# Designing a minibinder against bacterial ribonuclease H

Target, bacterial ribonuclease H: MLVFTDGGSIDNPGPGGYGAVILKGDDRIEISGGFRRTTNNRMELMGCIAALSRIEPPGQRVLVRTDSRYVVDGITKGWAARWRRNGWMRNAEEPAENSDLWEKLLDLVERHDVRFEWIRGHAGHAENERCDALARAEAAKRNLPPDPGYEEKRGQRPHRP

Starting binder, a 63-residue miniprotein: MKVSDMTAEQIIAYIERVTSDSEMFDFIFELIGEAEEDPEKARALKEGVETNPLARKAYESLQ

Modelled complex:
Amino acid sequence: MLVFTDGGSIDNPGPGGYGAVILKGDDRIEISGGFRRTTNNRMELMGCIAALSRIEPPGQRVLVRTDSRYVVDGITKGWAARWRRNGWMRNAEEPAENSDLWEKLLDLVERHDVRFEWIRGHAGHAENERCDALARAEAAKRNLPPDPGYEEKRGQRPHRP
Amino acid sequence: MKVSDMTAEQIIAYIERVTSDSEMFDFIFELIGEAEEDPEKARALKEGVETNPLARKAYESLQ
Repeated sequence: MLVFTDGGSIDNPGPGGYGAVILKGDDRIEISGGFRRTTNNRMELMGCIAALSRIEPPGQRVLVRTDSRYVVDGITKGWAARWRRNGWMRNAEEPAENSDLWEKLLDLVERHDVRFEWIRGHAGHAENERCDALARAEAAKRNLPPDPGYEEKRGQRPHRP
Repeated sequence: MKVSDMTAEQIIAYIERVTSDSEMFDFIFELIGEAEEDPEKARALKEGVETNPLARKAYESLQ
């Protein structure tokens, strides 16, 4: 399966959205969602989580293409796994950012055979451009739900309530 | 605005404004990856790290 994802927020933090496109043979699935107050990187993570959550059964071979260096490097350079091993601390004093979403993403990656590939944004990748359009459309909606992991910061700081 | 959409000048200006450790960490994390493919962003990263203690702290933690 081939997956494209993109996400962003208007003001970072601010209203945000994600978009994903799943390609399986001739089948195409579009996924999107949005939140009233979130960040660019949270929406990049959410795009991957939403797409991988739709993939069944476990053990699928998946290639995820994204223009997010944050997502790609966090997975492929082992940073997210290292933070999880260290109790979601990036050092002795500072928690890892977005640990709620990183934990969900790592669980999904382990449920399948997932590879990540960075692609340059705005470089003529039609499916990436579609994901960007979906993300922007979601961010522009009214009455968006809260991003609980962003607005309830306790889950991101295990030693500071 | 994503780091991918920023010029070197915008990156330097942003680093000068940021006072949050968590905000700077995420920014430098993303900028390191962007700099691998963009010489102008690599120059901005080097300048920011050389002149800003918070950016330097984030950079060093990612080495």

None of these binders was made or assayed, so every structure and binding effect described here is a computed prediction.

## Candidate 1: M1L + E30D

With M1L + E30D, the modelled interaction got weaker, and the starting design remained the parent. Binder M1, at the N-terminus, had only grazed target N40, whereas leucine made a backbone hydrogen bond to it. In helix 2, E30 had lain at the edge of target N41 and R69, and the shorter aspartate hydrogen-bonded to N41. Elsewhere, binder D26 gained a hydrogen bond to target N98, and binder E37 a salt bridge to target R120. These apparent gains do not explain the decline.

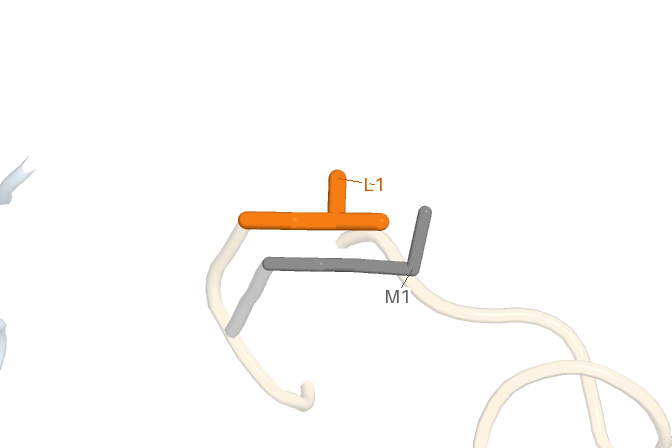
The M1L site, with no target residue near enough to draw; in the close-ups, old side chains are gray, new ones orange and target residues blue. Only one of the repeated predictions is pictured each time, with dashes for its possible hydrogen bonds; the discussion ignores those that don't recur across predictions.

## Candidate 2: S22D + E36P

The pair S22D + E36P gave a far poorer predicted binder and was dropped. Both positions lie in helix 2. In the parent, S22 rested against target E97, while E36 formed salt bridges with target R69 and K77, close to the like-charged D73. The candidate could not be placed reliably on the target, so its contacts are unknown. Aspartate might be repelled by E97, and proline both removes a charge and tends to disrupt helices. Either change could have been responsible.

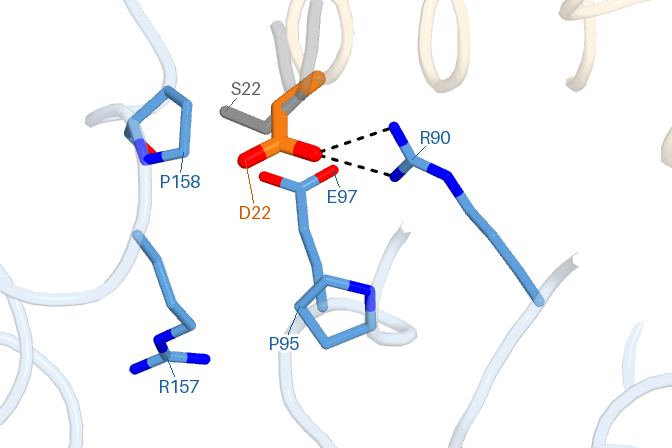
S22D, with target R90, P95, E97, R157 and P158.

## Candidate 3: E36M

Predicted affinity was much lower with E36M alone, and the parent was kept. Methionine lost the glutamate's salt bridges to target R69 and K77 and only brushed K77. A new salt bridge between binder K2 and target D67 did not compensate. This isolated change suggests that pairing with the two basic residues was worth more than any repulsion from target D73.

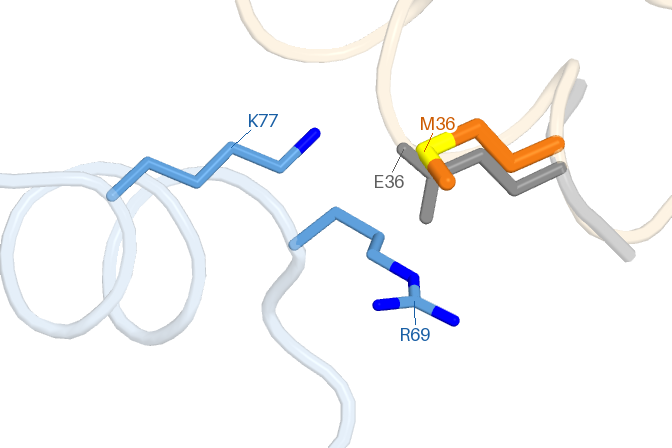
E36M, with target R69 and K77.

## Candidate 4: E37R + K57N

Combining E37R + K57N made the modelled interaction much weaker, so neither was kept. Binder E37 in helix 2 had packed against target W118, and K57 in helix 4 had formed a salt bridge with target E94. No trustworthy pose emerged for the candidate. Arginine would bring positive charge toward target R69 and R120, and neutral asparagine cannot make a salt bridge, but these possible costs could not be separated.

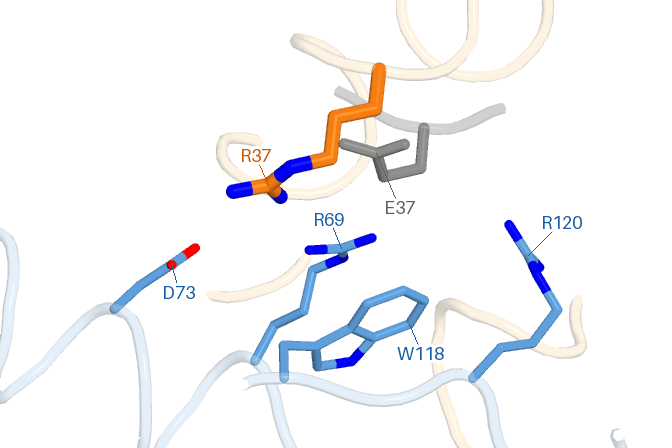
E37R, with target R69, D73, W118 and R120.

## Candidate 5: F29M

F29M left predicted affinity about the same, and the parent stayed. From helix 2, the phenylalanine had lain against target Y70, D73, G74, W79 and W83. Methionine retained the aromatic partners but lost D73 and G74.

Other contacts were traded too. Binder I32 now packed against target W79, and binder D26 moved from target E97 to Y70. Binder K2 gained a salt bridge to target D67 while losing its hydrogen bond to the G7 backbone. An aromatic ring therefore seemed dispensable at position 29.

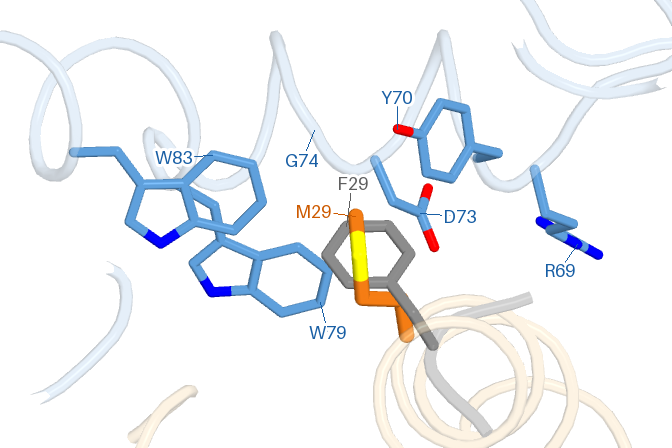
F29M, with target R69, Y70, D73, G74, W79 and W83.

## Candidate 6: K2V + D26G

K2V + D26G was a much poorer predicted binder and was set aside. From the N-terminal loop, K2 had formed salt bridges with target D6 and E44, hydrogen-bonded to the G7 backbone and packed against N40. D26, in helix 2, had sat against the like-charged target E97. The candidate's placement was uncertain. Valine has neither the reach nor the charge to serve that acidic site, which is a plausible cause, although glycine may also have loosened the helix.

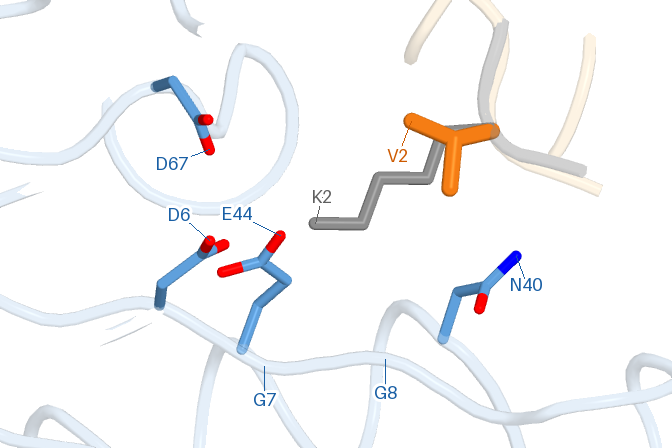
K2V laid onto the parent's pose, with target D6, G7, G8, N40, E44 and D67.

## Candidate 7: F25L

The single change F25L lowered predicted affinity sharply and was rejected. Binder F25, in helix 2, had packed against target W83 and R90, and with leucine there was no dependable model of the complex. Leucine is also hydrophobic, but it lacks the broad, flat face that suits tryptophan and arginine neighbours. The ring's size or aromatic character probably mattered here, in contrast to position 29, one helical turn away.

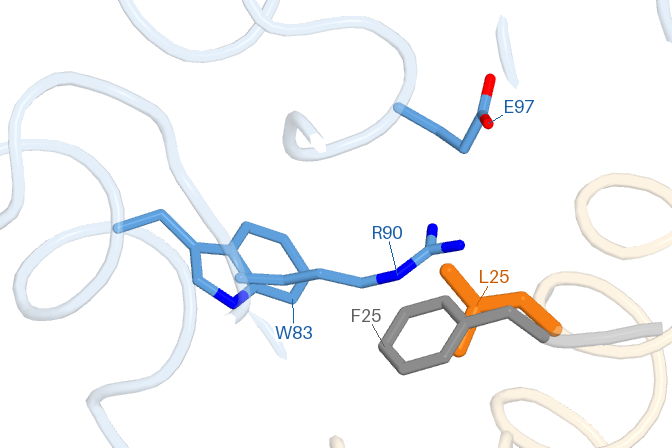
F25L, with target W83, R90 and E97.

## Candidate 8: S22H + L62W

The modelled interaction became far weaker with S22H + L62W, leaving the parent in place. Binder S22 had contacted target E97, and L62, near the end of helix 4, had rested on target W79. Both replacements add bulk and may have crowded the interface. With no reliable pose for the candidate, neither could be singled out.

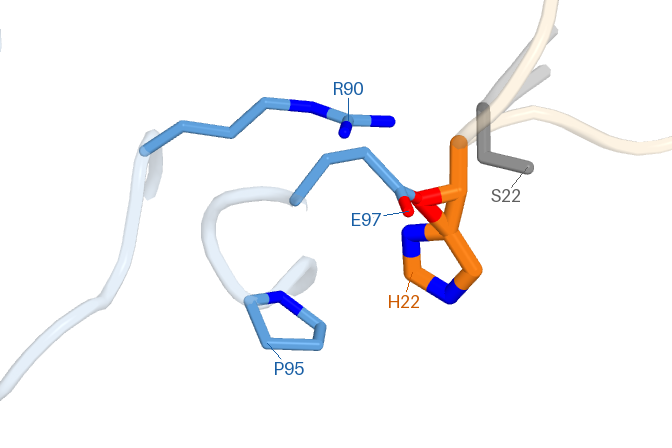
S22H, with target R90, P95 and E97.

## Candidate 9: D21H + E36Q

For D21H + E36Q, predicted affinity was far lower, and the pair was discarded. In helix 2, D21 had formed a salt bridge with target R90, despite the nearby negative charge of target E94, while E36 had paired with target R69 and K77. The candidate's binding mode was unresolved. Glutamine keeps glutamate's shape without its charge, so the result agreed with E36M, but losing the D21 salt bridge could have contributed as well.

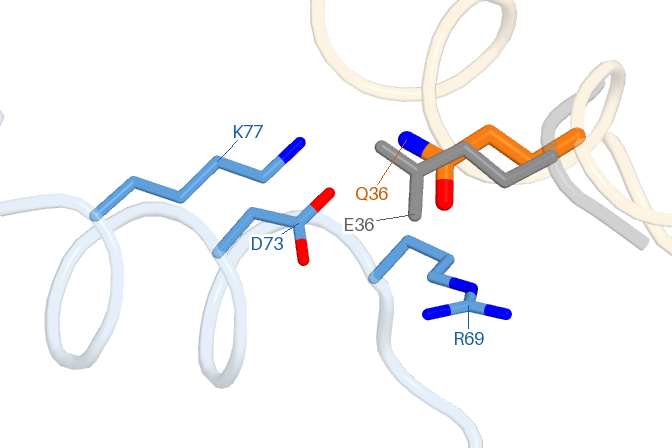
E36Q, with target R69, D73 and K77.

## Candidate 10: K2Y + D26S

K2Y + D26S greatly weakened the modelled interaction and was not carried forward. Again, the prediction did not settle on a credible pose. Tyrosine can donate a hydrogen bond, but it cannot replace the lysine's salt bridges to target D6 and E44. Serine removed the binder's negative charge beside target E97, yet any relief was not enough. As in candidate 6, the two positions changed together, so their effects stayed entangled.

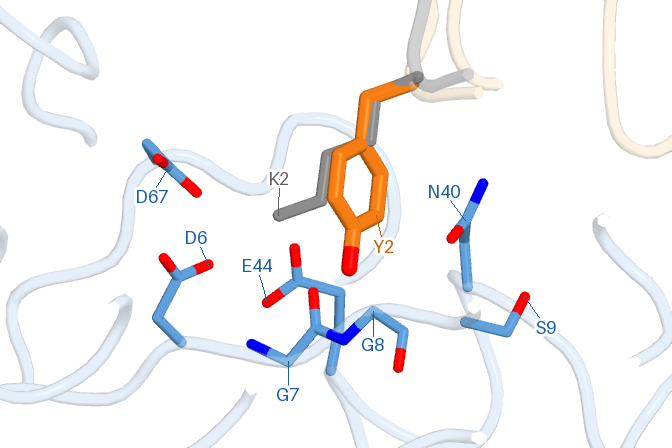
K2Y laid onto the parent's pose, with target D6, G7, G8, S9, N40, E44 and D67.

## Candidate 11: S22G

S22G produced a better predicted binder, which became the new parent. Serine had packed against target E97, whereas glycine only skimmed E97 and R90. The gains appeared a helical turn away, where binder D26 lost its close like-charge approach to E97, packed against target Y70, and hydrogen-bonded to target Y70 and N98. Removing a side chain may have let helix 2 settle more favorably, outweighing glycine's usual cost to helix stability.

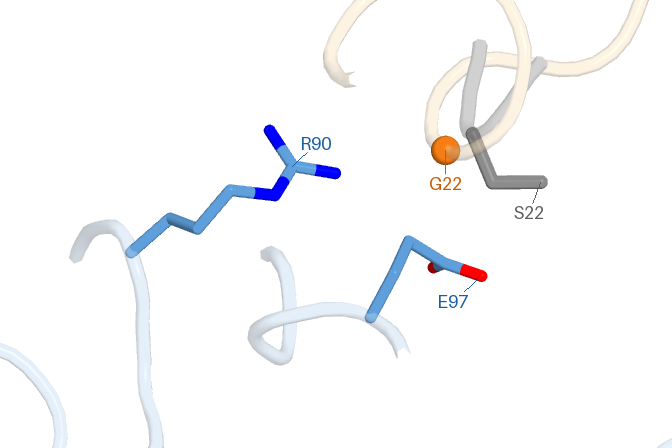
S22G, with target R90 and E97.

## Candidate 12: D5Q

Adding D5Q made no appreciable difference to the modelled interaction, so the S22G parent was retained. Binder D5, in the N-terminal loop, had made only glancing contact with target H122. Glutamine was similarly peripheral, just reaching H122 and R136. Neither side chain appeared to contribute much.

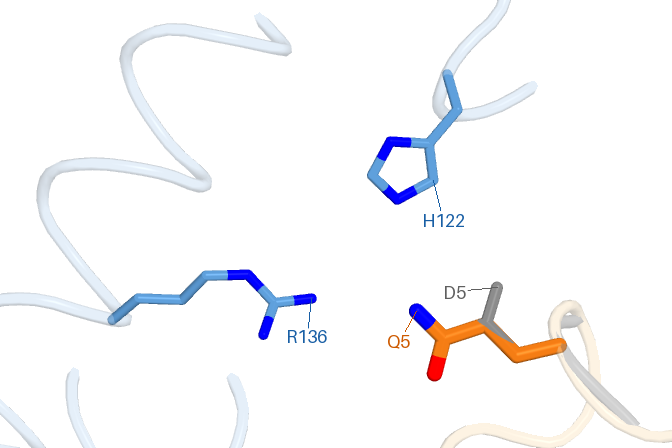
D5Q, with target H122 and R136.

## Candidate 13: G22R + E34D

G22R + E34D was a far poorer predicted binder, and both changes were abandoned. Arginine formed a salt bridge with target E97, which glycine had hardly contacted. Further along helix 2, aspartate formed a salt bridge with target R69, where E34 had simply packed.

However, the binder shifted on the target. Its I32 gained contact with target W79, and its S61 with target R82 and R90. Meanwhile, binder K2 lost its salt bridge to target D6 and its hydrogen bond to G7, and binder D21 stopped packing against target E94. The new charge pairs may have come at the expense of more valuable contacts.

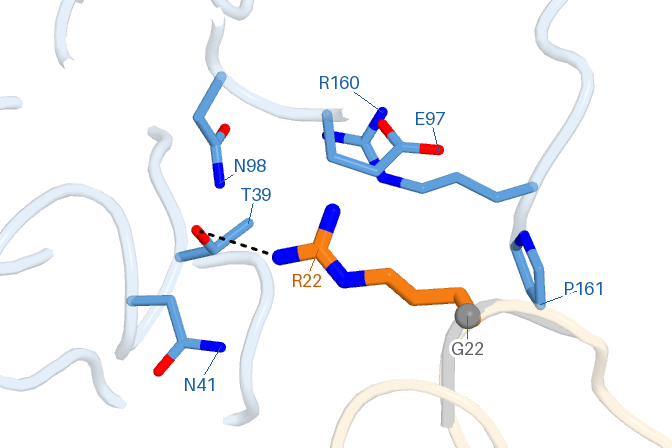
G22R with the parent laid onto the new pose, showing target T39, N41, E97, N98, R160 and P161.

## Candidate 14: G22K + F25Q

Predicted affinity fell steeply with G22K + F25Q, and the parent was unchanged. Lysine put a long side chain where glycine had left space near target R90 and E97, and glutamine removed the ring that packed against target W83 and R90. The complex could not be modelled with confidence. Given candidate 7, losing F25 might have been sufficient, so this says little about lysine itself.

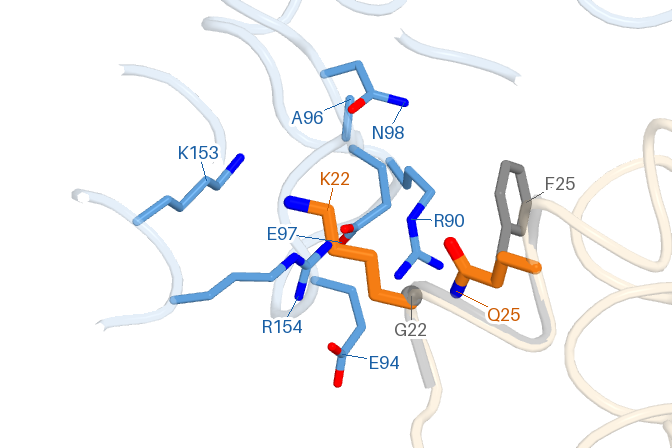
G22K + F25Q laid onto the parent's pose, with nearby target residues including R90, E94, A96, E97 and N98.

## Candidate 15: K2R + E36K

With K2R + E36K, the modelled interaction was much weaker, and the candidate was dropped without yielding a reliable pose. In this parent, K2 formed salt bridges with target D6, E44 and D67, besides contacting G7 and N40. Arginine preserves the charge but has a broader tip that might fit less well. E36K reverses the charge facing target R69 and K77. Since E36M alone had been so costly, this pair does not show whether position 2 can accept arginine.

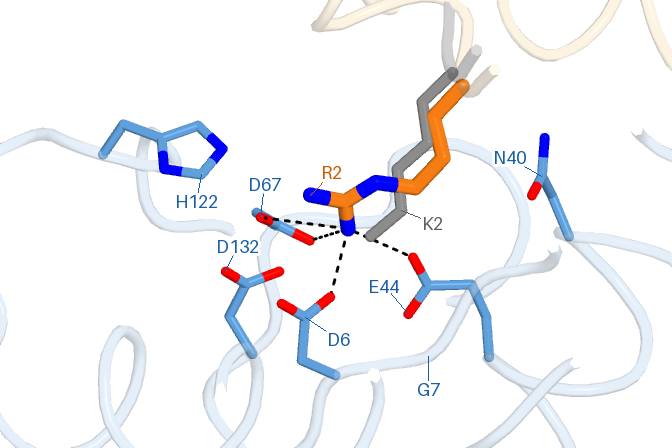
K2R, with target D6, G7, N40, E44, D67, H122 and D132.

## Candidate 16: F29A + E30S

F29A + E30S raised predicted affinity, and this candidate replaced the parent. Alanine kept contact with target Y70 but gave up the phenylalanine's packing against D73, G74, W79 and W83. Serine preserved the hydrogen bond that E30 made to target N41 in the parent.

Binder F25 gained packing against target E97. Binder D26 lost its hydrogen bond to target Y70 and its packing against Y70 and E97, and instead hydrogen-bonded to N41 through both backbone and side chain. Smaller residues may have allowed helix 2 to seat better, though neither change can be credited alone.

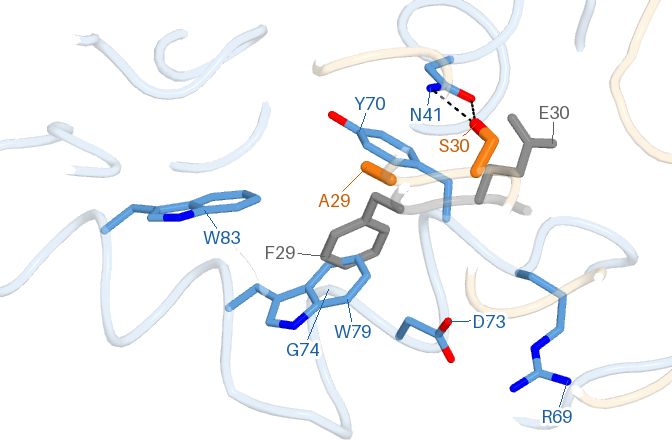
F29A + E30S, with target N41, R69, Y70, D73, G74, W79 and W83.

## The final design

The best design overall carried S22G + F29A + E30S. It was a far better predicted binder than the starting design, and its interface was modelled with confidence.

Final sequence: MKVSDMTAEQIIAYIERVTSDGEMFDFIASLIGEAEEDPEKARALKEGVETNPLARKAYESLQ

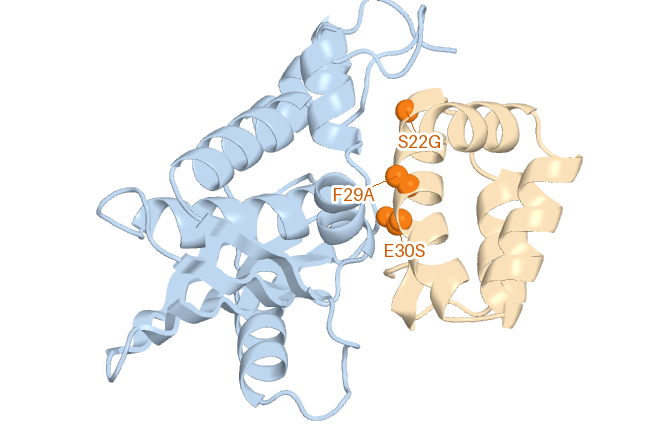
The whole final complex, with the target pale blue, the binder pale orange and the side chains that differ from the start as orange spheres.

## What this target wants from a binder

The clearest preferences in the predictions are for phenylalanine at binder position 25, against target W83 and R90, and glutamate at 36, facing target R69 and K77. A single change at either position sharply lowered predicted affinity. Lysine at 2, reaching target D6 and E44, also looks important, although it was only ever replaced alongside another change.

Along helix 2, the predictions favor small residues: glycine at 22, and alanine at 29 together with serine at 30. In that setting, binder D26 hydrogen-bonded to target N41 and N98, and binder S30 to N41.

Supporting contacts in the final model were not tested individually. Binder D21, E37 and K57 formed salt bridges with target R90, R69 and E94, respectively, and E37 also packed against target W118. Binder I32 and L62 supplied hydrophobic contact with target W79, with L62 reaching W83 too, while the backbone at binder G33 hydrogen-bonded to target R69 and D73.

The predictions argue against losing the ring at 25 or the negative charge at 36 and, less firmly, against replacing K2 or adding bulk at 22. They also caution against judging a change by its new contacts alone, since added salt bridges accompanied poorer predicted binders, while both improvements came from trimming side chains.